# Tuning an antibody against a Paenibacillus ubiquitin-like protein

Our target was a ubiquitin-like domain-containing protein from an unclassified Paenibacillus: MQSAIITFIINSGQTETVQDLEISLGITLKQLLVLLQTAYLLPEQHQFKCEFSATGEEWNSLEDGEMLSNVIFGDGSLIRIILI

We began with this antibody Fv, numbered sequentially along each chain: VH: QVQLVQSGGEVKKPGASVKVSCKASGYTLTDYALSWVRQAPGQGLEWMGWIKPKFGETNYEQKFQGRVTMTTDTSTGTAYMELRSLTSDDTAVYYCARIPNRSGGVLRLGYLDVWGQGTTVTVSS VL: DIQLTQSPDSLAVSLGERATINCKSSQSLYHPLIYKILLAWYQQKPGQPPKLLIYWASKRASGVPDRFSGSGSGTDFTLTISSLQAEDVAVYYCQQNYGKPWTFGGGTKVDIK

Co-folded model of the target and the binder:
């Protein structure tokens, strides 16, 4: 199973955190969000808006059912998670 | 040096409340979740719940729901566990313990890595 | 709730001999997203708090001697002390946090024979 280092930008309205994590690409966005919640990187009682970018310049929506391997092909991609 | 230092032992009467403190040092309290675990005399370990200070979220084991409140004071780096309506069955040593989440870009799940020294609470008439 | 059953309740082992402690889970503890088994082992010496020994079923925590090892898969897990030392006299607990509520095994007391 392929993995990649992804830069996560997590915006909670009060703070923004940025960190790099090695993540398996063989999971869906929904599974990734559950993993981040379990790891204390996201709250459990929220909805999220998620976007991805290969470079940080253009951002596209990610949907819960999207397999990460469909949009991420190597290290350096960014995922922005906005708590709503 | 990562440490969790707890408040001193207490003797309480049935029906009273107790509030145990747990001061974090060597790390930032809001970076990690914290669990509370108790141990009755001569018995095993019993999970009570956890708190995620960064998000202000708690999760309590069902038998304690309604009697326990877990809080934090981020300005002092201190977590608190309050247990109300005490009975003799609540006589135990109460521990706080840290829940790790990541190291070096790798997720770390499924264990308690640093424990406080324990606080003995005795409930007697 | 996920139940953890430890066996035996106690054992006595001669210094330098092998001690084996078993923990059985009522269900699998495998986390399919991180590919790890969410079972931990703790040592508790008299008058002390528990100390983490093993996580993810088989990984030794930092500073834990090589004589401690964990193994197992599915629902059956083992903590092994390959050569018992005097300082290993303690109660040992397995613990899962795959599912809430997080639960501990009943403990196994290890003594010197």

Every structure and binding change here was predicted by computer rather than measured.

## Trial 1

With heavy-chain Phe55Tyr + Leu109Val, predicted affinity fell. Phe55, in CDR-H2, had rested against target Tyr40, Leu41, Leu42 and Pro43, while Leu109, in CDR-H3, covered target Thr38 and Ala39. An added hydroxyl or a shorter side chain may have spoiled that largely nonpolar packing, but the variant had no reliable pose to inspect. The starting antibody remained the working design.

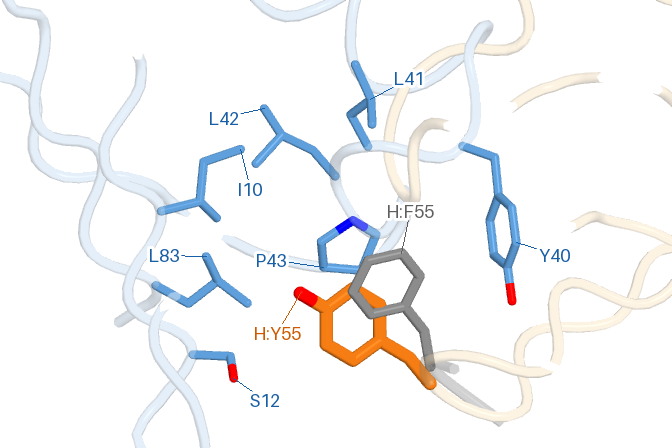
Heavy-chain Phe55Tyr is overlaid on the earlier pose, with the old side chain gray, the new one orange, and target residues including Tyr40 to Pro43 blue. Only one of the repeated predictions is pictured each time, with dashes for its possible hydrogen bonds; only those that persist from model to model count as bonds in the text.

## Trial 2

Heavy-chain Phe55Leu + light-chain Tyr35Arg scored below the working design. Leucine kept position 55 hydrophobic but gave up its flat ring, and arginine put a charge where CDR-L1 had touched target Ser24. Either could have mattered, and the complex was too uncertain to tell us which.

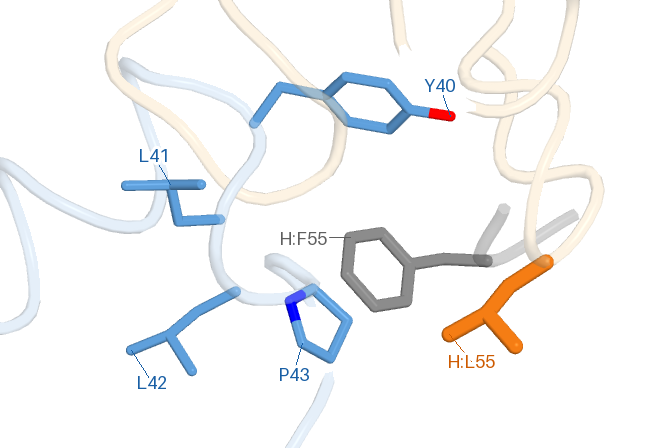
Heavy-chain Phe55Leu is placed on the earlier pose beside target Tyr40 to Pro43.

## Trial 3

Heavy-chain Lys52Ile + Arg102Pro brought a predicted gain and became the working design. Look at what was traded. Lys52 had made a salt bridge to target Glu44 and a hydrogen bond to the target Gln37 backbone; isoleucine kept only the packing against target Tyr40. Pro102 lost arginine's hydrogen bond to target Gln19, but still lay against Gln19 and Leu41 and added Leu21.

Nearby, heavy-chain Phe55 reached target Leu83, and light-chain Trp102 met target Tyr40. Nonpolar packing, perhaps with a stiffer CDR-H3, seemed to outweigh the lost polar bonds, though we could credit only the pair.

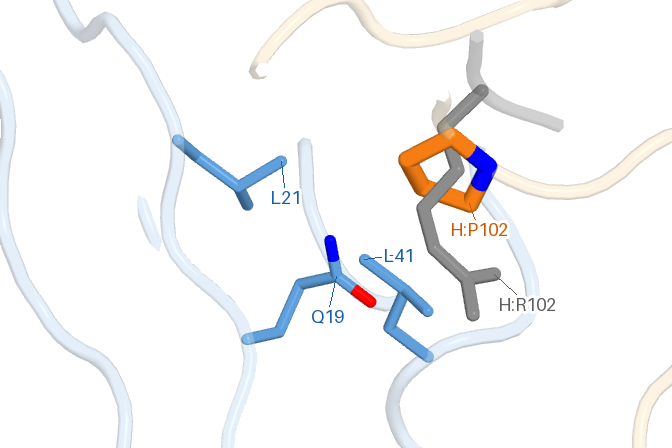
Heavy-chain Arg102Pro is shown with target Gln19, Leu21 and Leu41.

## Trial 4

For light-chain Leu33Ile + Trp102Phe, predicted affinity rose, and both mutations were carried forward. Position 33 shifted its contact from target Leu35 to Ile27, exchanging one hydrophobic partner for another. In CDR-L3, phenylalanine only grazed target Tyr40, where tryptophan had packed. These contacts offered no clear explanation for the gain.

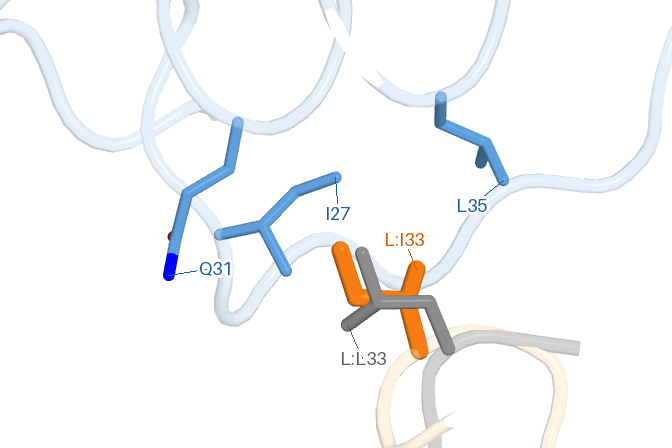
Light-chain Leu33Ile appears with target Ile27, Gln31 and Leu35.

## Trial 5

Heavy-chain Gly105Arg + light-chain Ile33Asp was strongly disfavored by the calculation. Yet Arg105 preserved glycine's backbone hydrogen bond with target Glu22 and added contacts to target Ile5, Asp20 and Leu21. Asp33 stayed against target Ile27. Charges beside hydrophobic residues may have been costly in this setting, but the contacts alone did not explain such a drop.

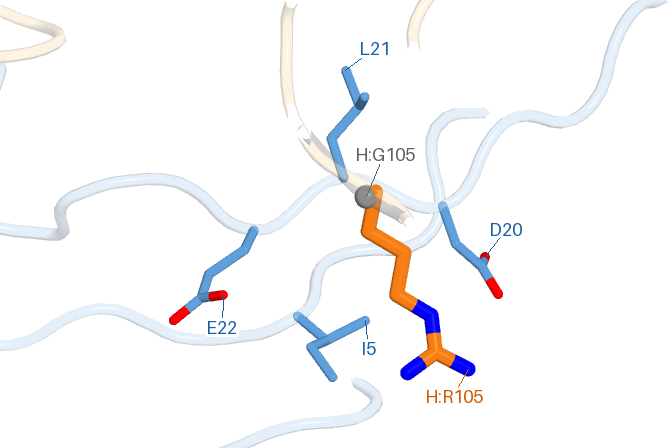
Heavy-chain Gly105Arg is drawn with target Ile5, Asp20, Leu21 and Glu22.

## Trial 6

Light-chain Ile33Asp + Tyr98Phe produced a large predicted loss. Aspartate again sat against target Ile27, and position 98 had no consistent target contact with or without its hydroxyl. We might have suspected the aspartate, but an indirect effect on CDR-L3 was also possible.

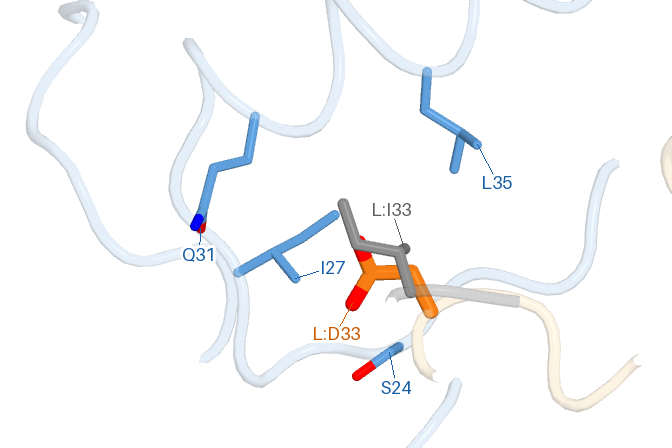
Light-chain Ile33Asp is shown with target Ser24, Ile27, Gln31 and Leu35.

## Trial 7

Light-chain Ile33Asp + Pro101Gln scored about level with the working design, which stayed in place. This time Asp33 lay against target Leu35. Position 101 had no steady contact before or after, but light-chain Asn97 gained a hydrogen bond to target Tyr40, while heavy-chain Trp50 lost target Glu44. So aspartate could be accommodated, apparently depending on its company.

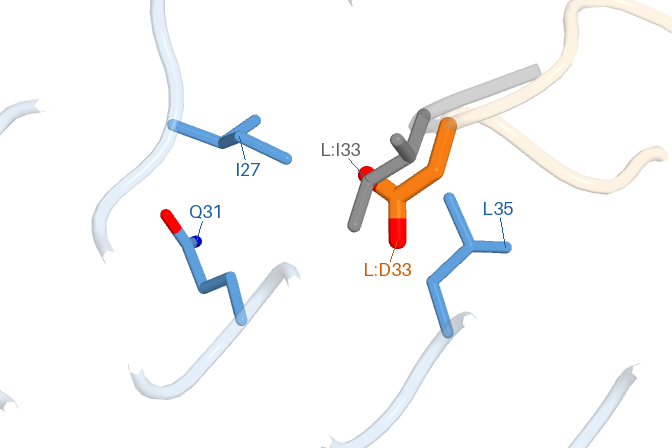
Light-chain Ile33Asp appears with target Ile27, Gln31 and Leu35.

## Trial 8

Heavy-chain Lys54Thr + Phe55His made predicted affinity fall sharply. Lys54 had touched target Thr17, and Phe55 had nestled among target Leu41, Leu42, Pro43 and Leu83. Histidine's smaller, more polar ring plausibly suited that greasy patch poorly, although no dependable pose emerged and threonine may have contributed.

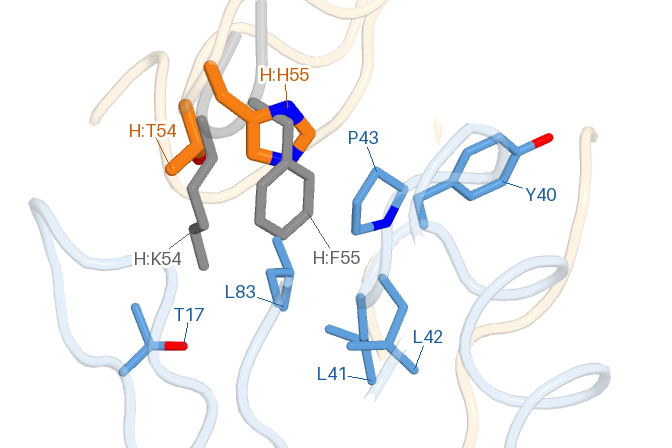
Heavy-chain Lys54Thr + Phe55His is overlaid on the earlier pose near target Thr17, Tyr40 to Pro43, and Leu83.

## Trial 9

Heavy-chain Gly105Leu + Leu109Phe scored far below the working design. Gly105 had paired backbone to backbone with target Glu22, and Leu109 had fitted against the target helix at Thr38 and Ala39. Both replacements added bulk and may have crowded CDR-H3, but the variant could not be placed confidently.

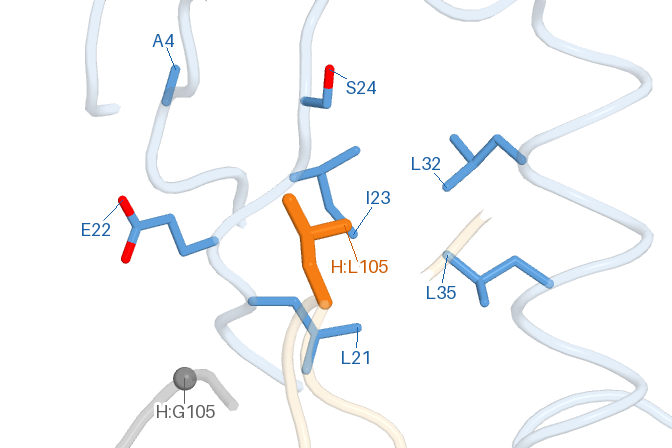
Heavy-chain Gly105Leu is laid onto the earlier pose near target Leu21, Glu22, Ile23 and Leu35.

## Trial 10

With heavy-chain Gly105Asp + Leu109Lys, predicted affinity was much lower. Aspartate brought a negative charge to the backbone partner of target Glu22, and lysine brought a positive one to the packing against target Thr38 and Ala39. Without a trustworthy pose, repulsion and charge burial remained conjectures.

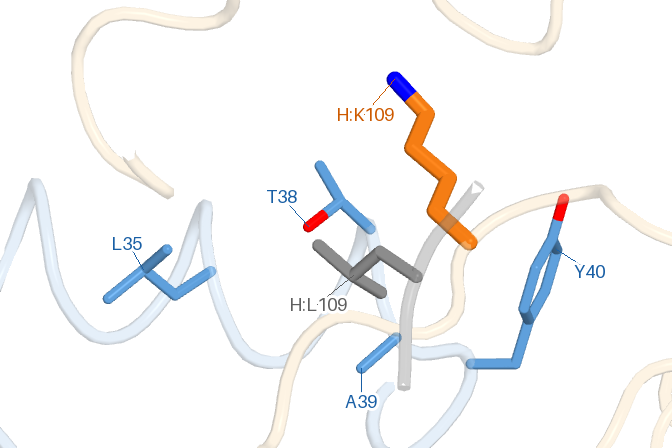
Heavy-chain Leu109Lys is shown with target Leu35, Thr38, Ala39 and Tyr40.

## Trial 11

Heavy-chain Ile52Lys + Arg108Gln gave a steep predicted loss. Lysine recovered its salt bridge to target Glu44 and hydrogen-bonded to the target backbone at Gln37 and Leu42. Position 108, previously without a steady contact, just brushed target Ala39. Meanwhile, heavy-chain Trp50 lost target Tyr40 and Glu44, and heavy-chain Phe55 lost target Leu83. As in trial 3, packing appeared to count for more than polar bonds, though position 52 was not isolated.

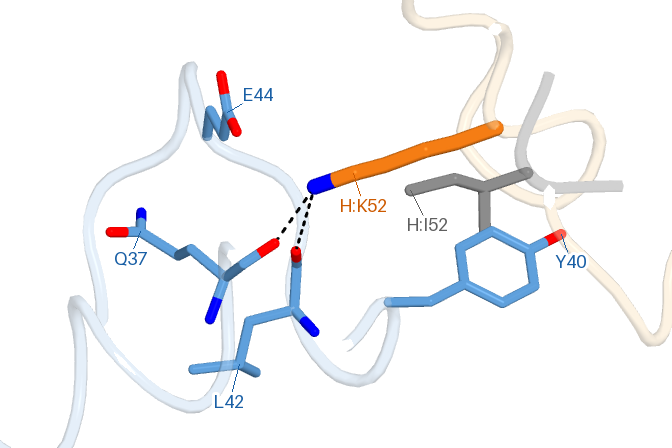
Heavy-chain Ile52Lys is drawn with target Gln37, Tyr40, Leu42 and Glu44.

## Trial 12

For heavy-chain Lys54Asp + Leu109Val, predicted affinity fell a long way. One mutation reversed the charge beside target Thr17; the other shortened the reach toward target Thr38 and Ala39. Both contacts may have suffered, but the modelled complex was too uncertain to confirm it.

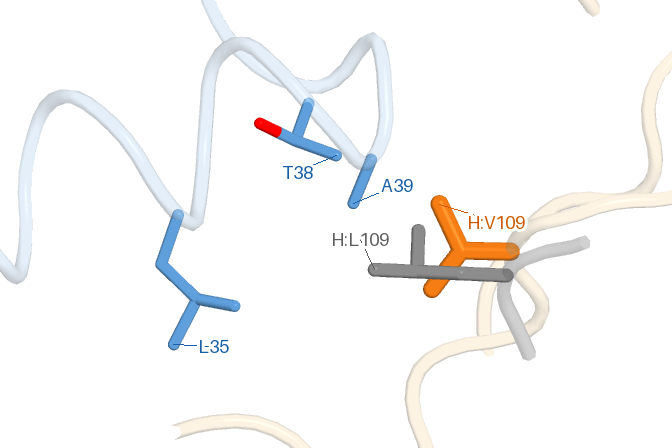
Heavy-chain Leu109Val appears with target Leu35, Thr38 and Ala39.

## Trial 13

Light-chain Asn97Asp + Phe102Ile was favored by the calculation and joined the working design. Asn97 had lacked a steady partner, whereas Asp97 packed against target Tyr40 and hydrogen-bonded to it. A carboxylate is a good acceptor for a tyrosine hydroxyl, which offered a plausible explanation. Ile102, like phenylalanine, only skimmed that tyrosine, though it may have helped by making room.

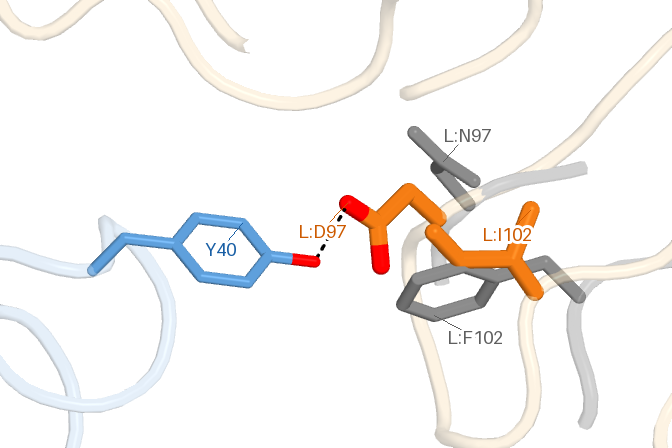
Light-chain Asn97Asp + Phe102Ile is shown with target Tyr40.

## Trial 14

Heavy-chain Gly105Arg + light-chain Ile33Asp, now on the updated working design, left predicted affinity essentially unchanged and was not kept. As in trial 5, Arg105 retained the backbone bond to target Glu22 and added target Ile5, Asp20 and Leu21, while Asp33 touched target Ile27. Here light-chain His31 also met target Leu35. The mutated residues' contacts could not explain the different outcome, which pointed to the surrounding sequence.

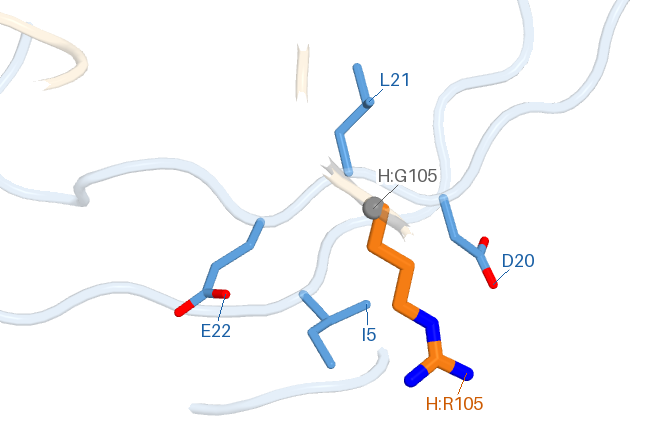
Heavy-chain Gly105Arg appears beside target Ile5, Asp20, Leu21 and Glu22.

## Trial 15

Heavy-chain Phe55Gln + light-chain Tyr35Pro was heavily disfavored in the prediction. Phe55 had contacted target Ser12, Leu41, Leu42, Pro43 and Leu83, while Tyr35 had only glanced off target Met1 and Ser24. Glutamine probably sacrificed hydrophobic packing, and proline may have distorted CDR-L1. No reliable pose was available to check.

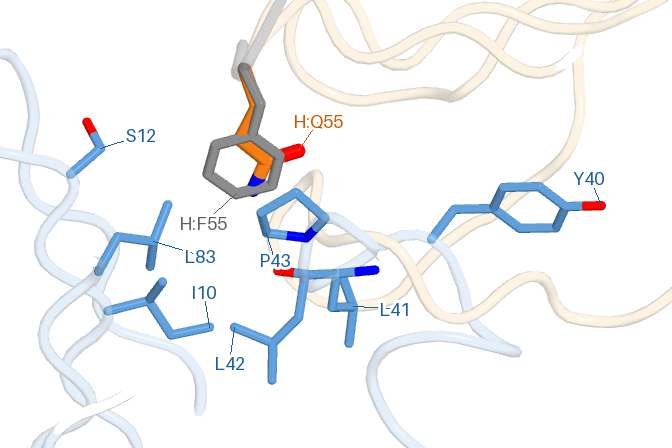
Heavy-chain Phe55Gln is superimposed on the earlier pose near target Ser12, Tyr40 to Pro43, and Leu83.

## Trial 16

Heavy-chain Ile52Trp + light-chain Lys100Asn scored far below the working design. Tryptophan still packed against target Tyr40, while position 100 exchanged its Tyr40 contact for a hydrogen bond to target Glu44. Heavy-chain Trp50 lost its contact with that glutamate, and heavy-chain Glu57 now had its own negative charge close to it. Crowding and repulsion were therefore reasonable suspects.

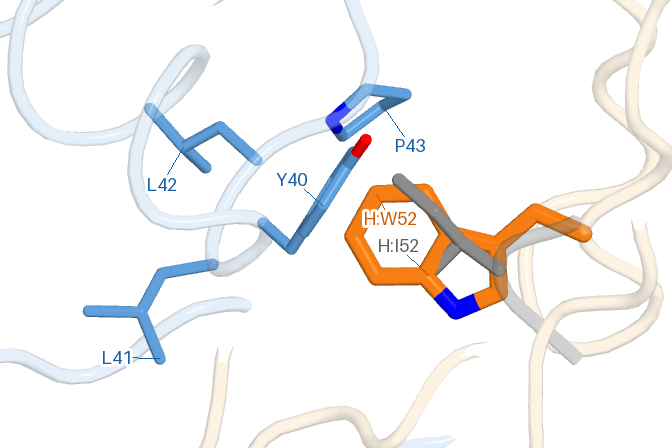
Heavy-chain Ile52Trp is drawn with target Tyr40 to Pro43.

## What the predictions favored

The best design came from trial 13, with predicted affinity far higher than at the start. It carried heavy-chain Lys52Ile + Arg102Pro and light-chain Leu33Ile + Asn97Asp + Trp102Ile.

Its sequence was: VH: QVQLVQSGGEVKKPGASVKVSCKASGYTLTDYALSWVRQAPGQGLEWMGWIIPKFGETNYEQKFQGRVTMTTDTSTGTAYMELRSLTSDDTAVYYCARIPNPSGGVLRLGYLDVWGQGTTVTVSS VL: DIQLTQSPDSLAVSLGERATINCKSSQSLYHPIIYKILLAWYQQKPGQPPKLLIYWASKRASGVPDRFSGSGSGTDFTLTISSLQAEDVAVYYCQQDYGKPITFGGGTKVDIK

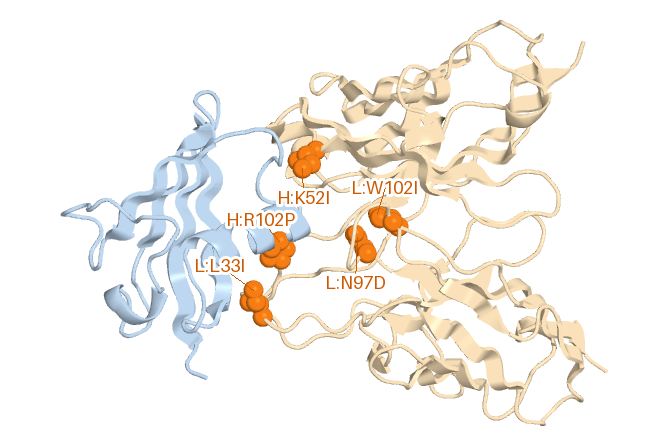
The final complex shows the target in pale blue and the antibody in pale orange, with mutated side chains as orange spheres.

So what did this target want? The predictions favored surrounding target Tyr40 with nonpolar heavy-chain Ala33, Trp50, Ile52 and Ile99, together with light-chain Lys100 and a hydrogen-bond acceptor, light-chain Asp97. Next door, they favored heavy-chain Phe55 on the hydrophobic patch around target Leu41, and heavy-chain Glu57 bonding to the target backbone at Glu44 and Gln45.

In the heavy-chain CDR-H3, the preferred arrangement had Pro102 and Leu107 against target Leu21, Gly105 pairing with the target Glu22 backbone, and Leu109 against the helix. Aliphatic light-chain Ile33 and Ile34 covered target Ile27 and Leu35.

The calculation disfavored every variant that replaced heavy-chain Lys54, Phe55 or Leu109, or exchanged heavy-chain Ile52 for something charged or bulky. Charges at heavy-chain 105 or light-chain 33 never accompanied a predicted gain. All mutations came in pairs, so these cautions were inferences, but the predictions generally favored preserving fitted hydrophobic packing over simply adding contacts.